# Designing a minibinder for a VapC family toxin

The target is a type II toxin-antitoxin system VapC family toxin from Halobacteria.

Target sequence: MSVPDRVVFDIEPIVAHADDEPGSESVEEYLNAITAENATGYISRVNLTEIRYIIARKYDRNVADEYLDWLLDLGLTPVNIEALWDNAAEYVIEYNPSLGDSFALATAEAVDGTLLVGADDDYDDITTVAIERFREDPA

Starting binder sequence: SERLERLREALRRFERAAEAGDEEEAEKAAEVVREILVDYKLDVIRETGGYVSVSDIIEALPLSEEERRIIAEWKRFRAR

This is the structural model for those sequences.
């Protein structure tokens, strides 16, 4: 219901939205808030790279291009690797997440935003950034 | 069309399973509904060169009032 002022997207919520997976409707609430200019949305260039090849492999290059064009046209702000790489390395050292997750965390810290993630418990120990989940872990 | 009839049948399958409390069958039917709607969506994206959502597809399809109630139930089911 209440969307944070600054939202950072991990790849999982975006892929779930692109594939219309369970929880897609929840992600759409965040995206609608960004379209309405009620929130500011951010995403790492590393995560955009991952999303492009995940969608292209699942469907094709054209679907990936159209989805990413649409996503960025909403007003999502890409965050460049130059601003993130050093702190992303620190996240890998401290918490051992995937490289993509380390850039998502570094982005959330850099913009003082809330990181939107999936259901797993990989983020339970993270205290440096606010975290929200777009779906619950199934029983 | 054949795809539309498959969608209608998947919706009825979902409704029957949900009414029976058969969670496993309801999940299977719900996934078939998603797959068919995604297939419609992908055709539109490929033909028009612009992104559309599954919600846009649902709105455009000639579904009955009953089928739209089942879609609402399907949406609630997947949101859990």
């Amino acid at each position: 219901m209440s969307v944070p002022d600054r939202v950072v997207f991990d790849i999982e919520p975006i892929v779930a939205h692109a594939d219309d997976e369970p929880g897609s409707e929840s992600v759409e609430e965040y995206l609608n808030a960004i379209t309405a200019e009620n929130a500011t949305g951010y995403i790492s260039r590393v995560n955009l790279t991952e999303i492009r090849y995940i969608i292209a492999r699942k469907y094709d290059r054209n679907v990936a291009d159209e989805y990413l064009d649409w996503l960025l046209d909403l007003g999502l702000t890409p965050v460049n690797i130059e601003a993130l790489w050093d702190n992303a390395a620190e996240y890998v050292i401290e918490y051992n997440p995937s490289l993509g997750d380390s850039f998502a965390l570094a982005t959330a810290e850099a913009v003082d935003g809330t990181l939107l993630v999936g259901a797993d418990d990989d983020y339970d120990d993270i205290t440096t950034v606010a975290i929200e989940r777009f779906r619950e872990d199934p029983a | 069309s054949e795809r539309l009839e498959r969608l209608r049948e998947a919706l009825r399958r979902f409704e029957r399973a949900a009414e029976a409390g058969d969670e496993e069958e309801a999940e299977k039917a719900a996934e078939v509904v998603r797959e068919i709607l995604v297939d419609y969506k992908l055709d539109v994206i490929r033909e028009t060169g612009g992104y559309v959502s599954v919600s846009d597809i649902i709105e455009a399809l000639p579904l009955s009032e009953e089928e739209r109630r089942i879609i609402a139930e399907w949406k609630r089911f997947r949101a859990r």

All structures here are computed, and every outcome comes from comparing predicted complexes, not from measurement.

## Binder helix 2 and its surroundings

Problem: Does K41->V strengthen the binder's predicted hold on the target?

Solution: No, predicted binding gets weaker. On binder helix 2, K41 hydrogen bonds to the backbone of target A18 and forms a salt bridge with target D20. Valine can do neither, which may explain why the candidate cannot be placed reliably on the target.

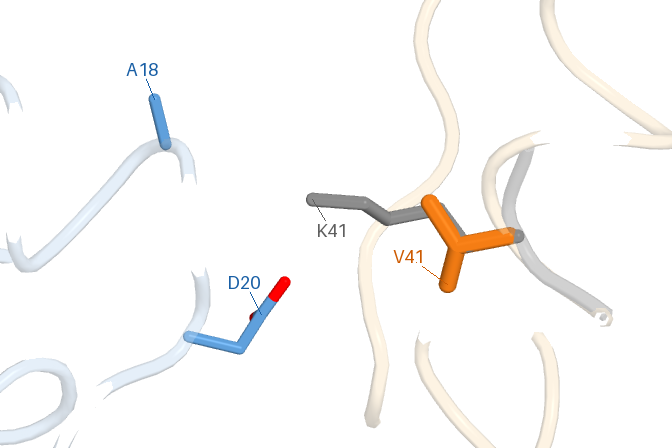
K41->V laid onto the earlier design's pose, with the old side chain gray, the new one orange, and target A18 and D20 blue. These views use one predicted model apiece and draw its polar contacts as dashes; the discussion ignores those that don't recur across predictions.

Problem: Does the R16->E candidate lose predicted affinity?

Solution: No, predicted affinity is about the same. Neither side chain makes a lasting target contact from this spot on binder helix 1, so the charge reversal probably goes unfelt. The starting binder remains the best design so far.

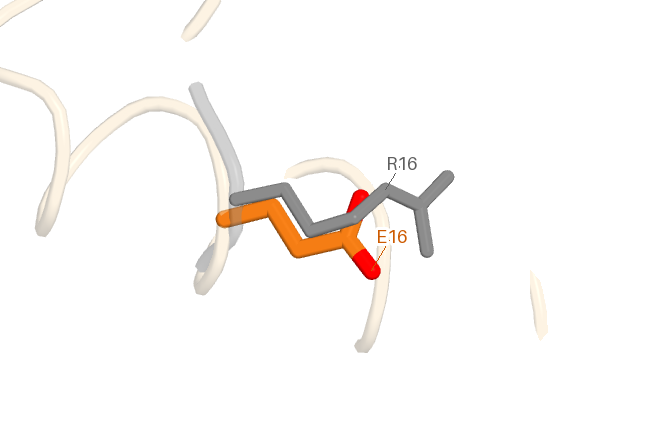
R16->E, with no target residue near enough to draw.

Problem: Do V38->K and Y51->P strengthen predicted binding?

Solution: No, modelled binding gets far weaker, with no dependable pose. Binder V38 rests against target D20 and Y59, while Y51, in a binder loop, lies against target Y67 and W70. Lysine brings length and charge to a packed site, and proline removes an aromatic ring and constrains the loop. Either could be responsible.

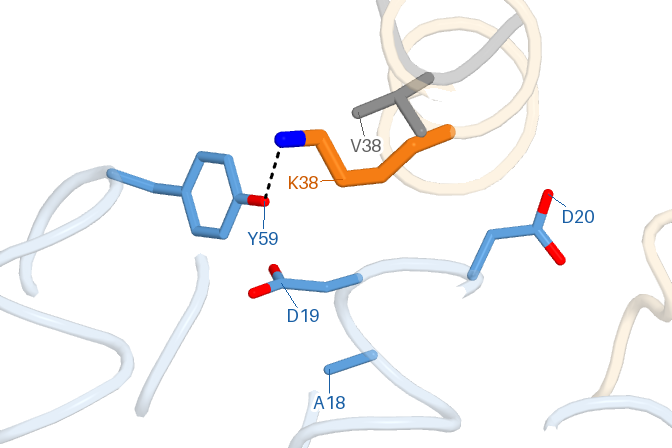
V38->K beside target A18, D19, D20 and Y59.

Problem: Do R34->T and R78->F tighten the binder's modelled hold?

Solution: No, predicted binding is far weaker and the pose becomes uncertain. Binder R34 bonds to both the backbone and the acidic side chain of target D19. On binder helix 4, R78 hydrogen bonds to the backbone of target D20 and E21 and pairs with target E25. This acidic stretch plausibly needs long, positive hydrogen bond donors, though the two losses cannot be separated here.

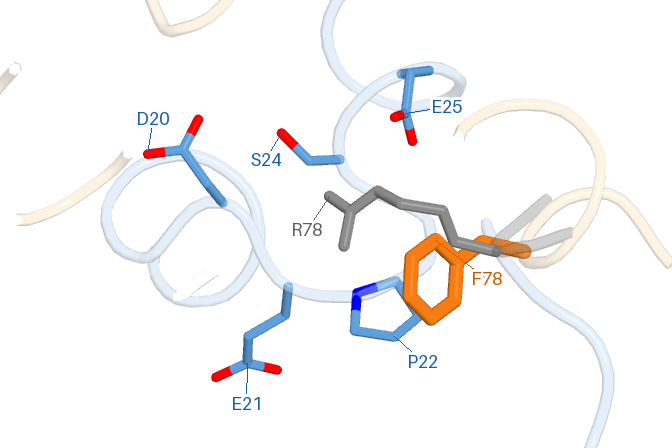
R78->F laid onto the earlier design's pose, near target D20, E21, P22 and E25.

## The hydrophobic patch and the adjoining acidic loop

Problem: Does the candidate with L42->W and E59->A lose predicted affinity?

Solution: No, it gains predicted affinity and becomes the best design so far. Binder L42 touches target Y59 and V63. Tryptophan keeps both, reaches target A18 and Y67, and hydrogen bonds to target Y59. The gain comes even though binder R34, K41 and R78 lose their salt bridges to target D19, D20 and E25, respectively. Binder position 59 has no stable contact before or after, so fuller packing by W42 is the likelier cause, but both mutations carry forward.

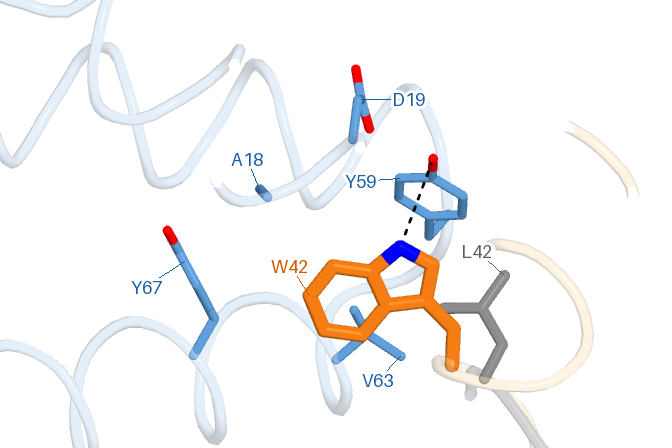
L42->W among target A18, Y59, V63 and Y67.

Problem: Does W42->F strengthen computed binding?

Solution: No, computed binding gets weaker. Phenylalanine still meets target A18, V63 and Y67 but loses both the packing and the hydrogen bond with target Y59. Nearby contacts shift, and new hydrogen bonds from binder Y51 to target H17 and E28 apparently do not make up for the smaller ring.

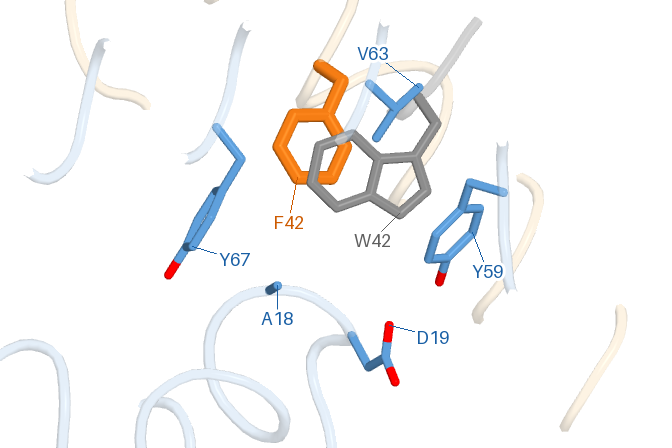
W42->F among target A18, Y59, V63 and Y67.

Problem: Do K41->I and W42->L strengthen the binder's predicted grip?

Solution: No, predicted binding falls sharply, leaving no trustworthy pose. Isoleucine cannot replace the hydrogen bond from binder K41 to the backbone of target A18, and leucine offers the hydrophobic patch less surface than tryptophan. Both losses probably contribute.

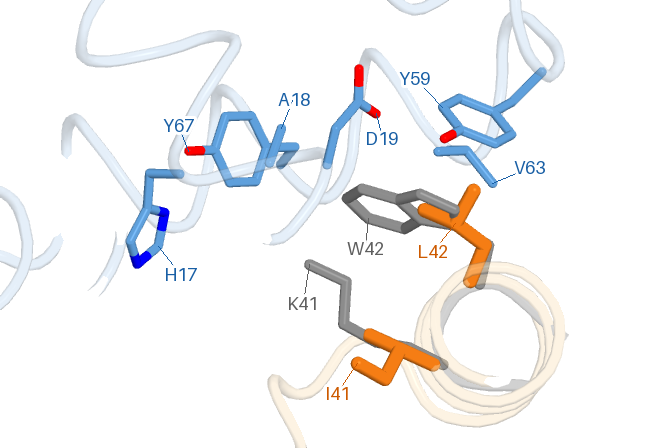
K41->I and W42->L laid onto the earlier design's pose, near target H17, A18, Y59, V63 and Y67.

Problem: Does the candidate with W42->F and R78->A lose modelled affinity?

Solution: Yes, much of the modelled affinity is lost, and its placement is uncertain. In the best design so far, binder R78 bonds to the backbone of target D20 and E21 and forms a salt bridge with that same D20. Alanine can do none of this. Since W42->F alone costs less, removing the arginine likely adds to the damage.

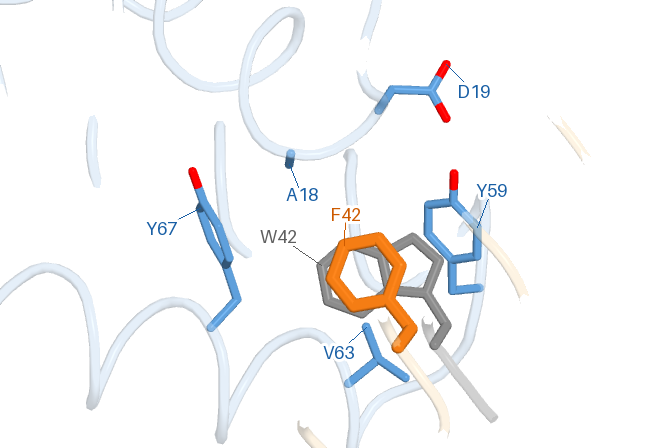
W42->F beside target A18, D19, Y59, V63 and Y67.

Problem: Do G50->Y and R78->E strengthen predicted binding?

Solution: No, binding is predicted to be far weaker, without a reliable pose. Binder G50 only grazes target E66, and tyrosine might crowd or reshape the binder loop there. Glutamate at binder position 78 would face target D20 and E21 with a like charge. Repulsion is plausible, but this pair does not isolate it.

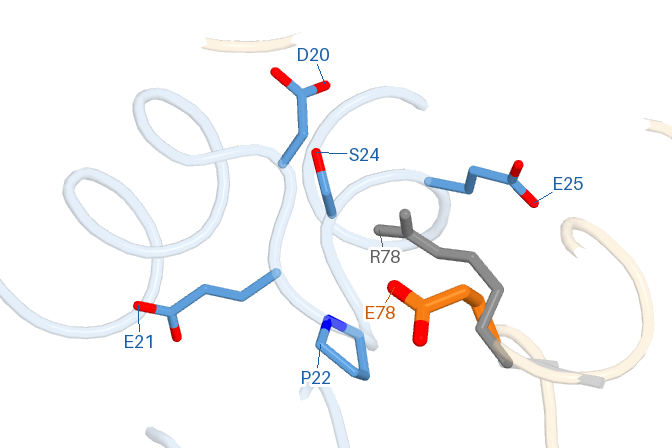
R78->E near target D20, E21, P22 and E25.

Problem: Does V38->W improve the binder's computed hold?

Solution: No, computed binding gets far weaker, and no convincing pose emerges. Binder V38 now fits against target D19, D20 and Y59, where tryptophan probably lacks room. A tight space would also fit the earlier result with lysine here.

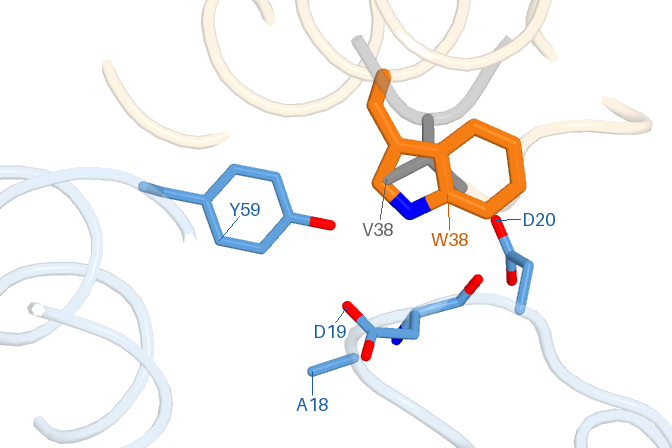
V38->W beside target A18, D19, D20 and Y59.

Problem: Does the W42->Y candidate lose predicted affinity?

Solution: Yes, predicted affinity is lost. Tyrosine contacts target A18, Y59 and V63 and hydrogen bonds to the backbone of that A18, but misses target Y67. Like phenylalanine, it seems too small to span the patch that tryptophan covers, so binder W42 stays.

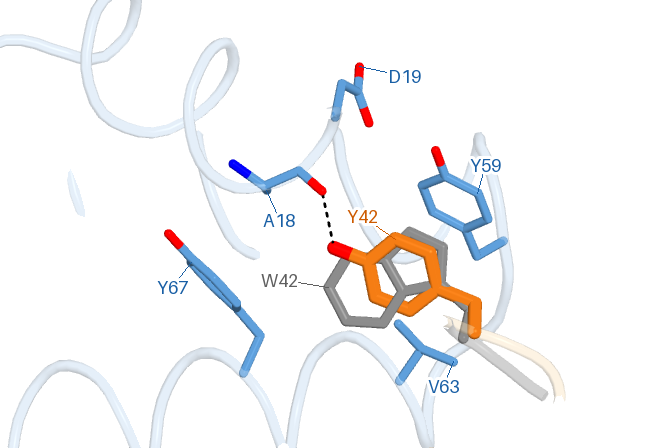
W42->Y among target A18, Y59, V63 and Y67.

## Outlying positions and contacts with target D20

Problem: Do E47->K and D56->E strengthen modelled binding?

Solution: Yes, they strengthen modelled binding, and both join the best design so far. Neither binder position holds a steady target contact before or after, so the contacts do not explain the gain. Binder W42 loses its hydrogen bond to target Y59, suggesting that its packing matters more than that bond.

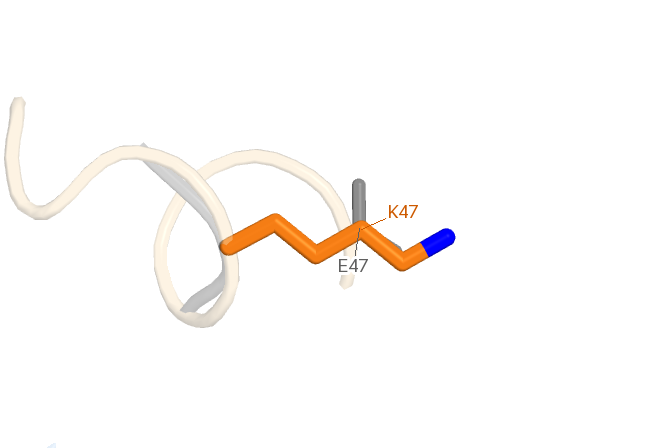
E47->K, with no target residue close enough to show.

Problem: Does V54->I strengthen the binder's predicted hold?

Solution: No, predicted binding gets far weaker. On binder helix 3, valine and isoleucine both sit against target D20. The extra carbon may crowd the target loop, but the unchanged contact leaves so large a drop unexplained.

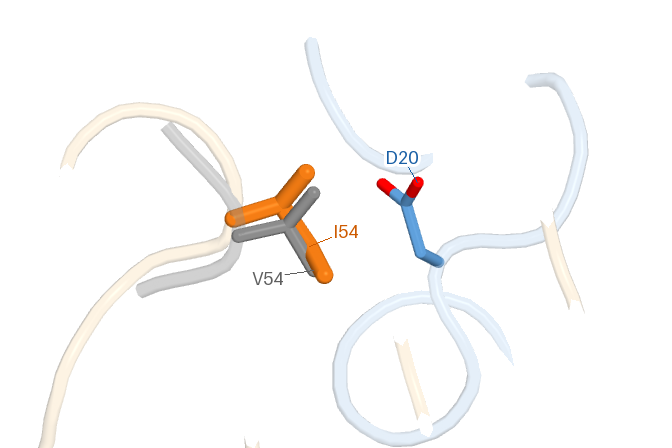
V54->I next to target D20.

Problem: Does the R78->V candidate lose computed affinity?

Solution: Yes, computed affinity drops steeply, and the pose is no longer dependable. Valine cannot reproduce the arginine's salt bridge with target D20 or its hydrogen bonds to the backbone of target D20 and E21. This single mutation isolates the importance of binder R78, which the earlier pairs only suggest.

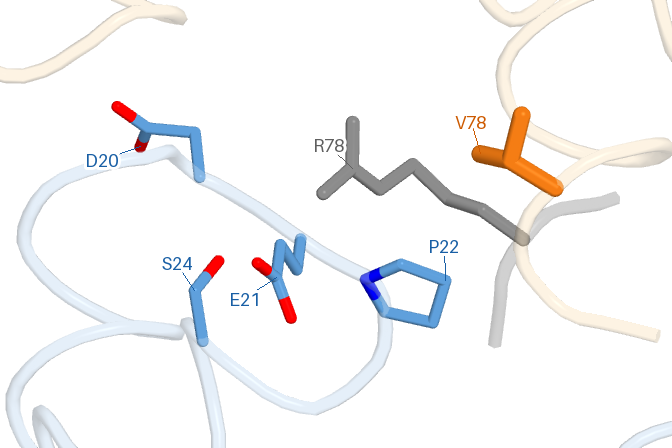
R78->V near target D20, E21, P22 and S24.

## The end of binder helix 2 and the following loop

Problem: Does I45->L strengthen predicted binding?

Solution: Yes, it strengthens predicted binding and enters the best design so far. Binder I45 leans on target E66, whereas leucine also reaches target V63 and Y67. Binder Y51 gains a hydrogen bond to target H17 as well. Leucine is the same size but branches farther from the backbone, which may fit this target helix better.

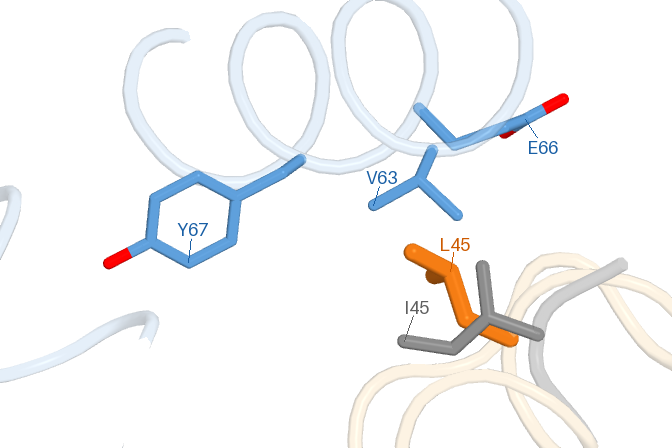
I45->L beside target V63, E66 and Y67.

Problem: Do K47->A and G50->E tighten the binder's modelled hold?

Solution: Yes, modelled binding strengthens, and both mutations are kept. Neither position has a persistent target contact before or after. Binder L45 loses touch with target Y67, and binder Y51 loses its hydrogen bond to target H17, so the contacts offer no reason for the improvement.

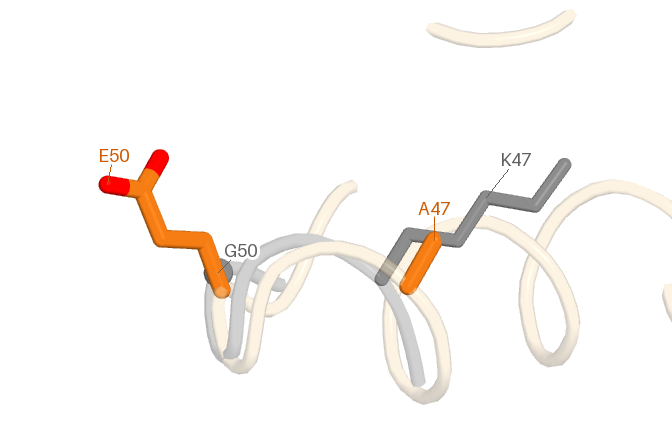
K47->A and G50->E, with no target residue near enough to draw.

Problem: Does the candidate with Y51->H and V54->R lose predicted affinity?

Solution: Yes, the predicted loss is large, and neither mutation is kept. Histidine retains the tyrosine's contacts with target H17, Y67 and W70, while arginine trades valine's packing for salt bridges with target D20 and E25. These contacts look favorable and do not account for the drop. Crowding at binder position 54 would agree with V54->I, though the smaller ring at 51 may also contribute.

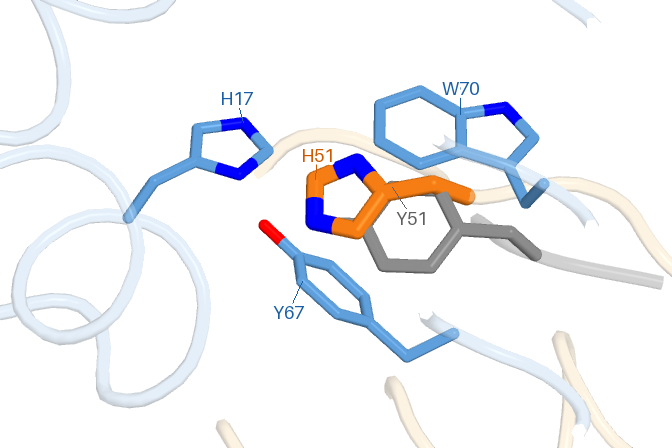
Y51->H beside target H17, Y67 and W70.

## The whole interface

The best design overall carries L42->W, I45->L, E47->A (by way of lysine), G50->E, D56->E and E59->A. It is predicted to bind far better than the starting binder, with a confidently modelled interface.

Final binder sequence: SERLERLREALRRFERAAEAGDEEEAEKAAEVVREILVDYKWDVLRATGEYVSVSEIIAALPLSEEERRIIAEWKRFRAR

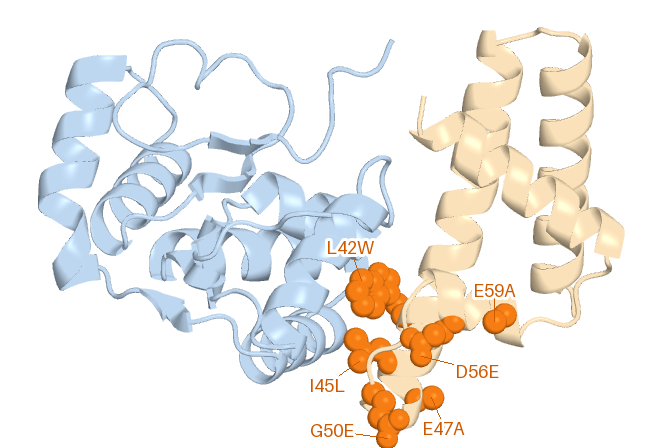
The final complex, with the target pale blue, the binder pale orange, and side chains that differ from the start as orange spheres.

Along target A18 to E21, the predictions favor long, positive side chains that hydrogen bond to the backbone: binder R78 most clearly, K41 as well, and probably R34, which is changed only in a pair. Binder R46 pairs with target D60 but is never varied.

On the patch formed by target A18, Y59, V63 and Y67, they favor tryptophan at binder position 42, with leucine nearby at 45. Binder Y51 lays an aromatic ring against target H17, Y67 and W70, although no candidate tests it alone.

Beside target D20, the predictions favor compact valines at binder positions 38 and 54. They argue against larger side chains at those two sites, smaller rings at 42, and giving up the positive hydrogen bond donors at 41 and 78.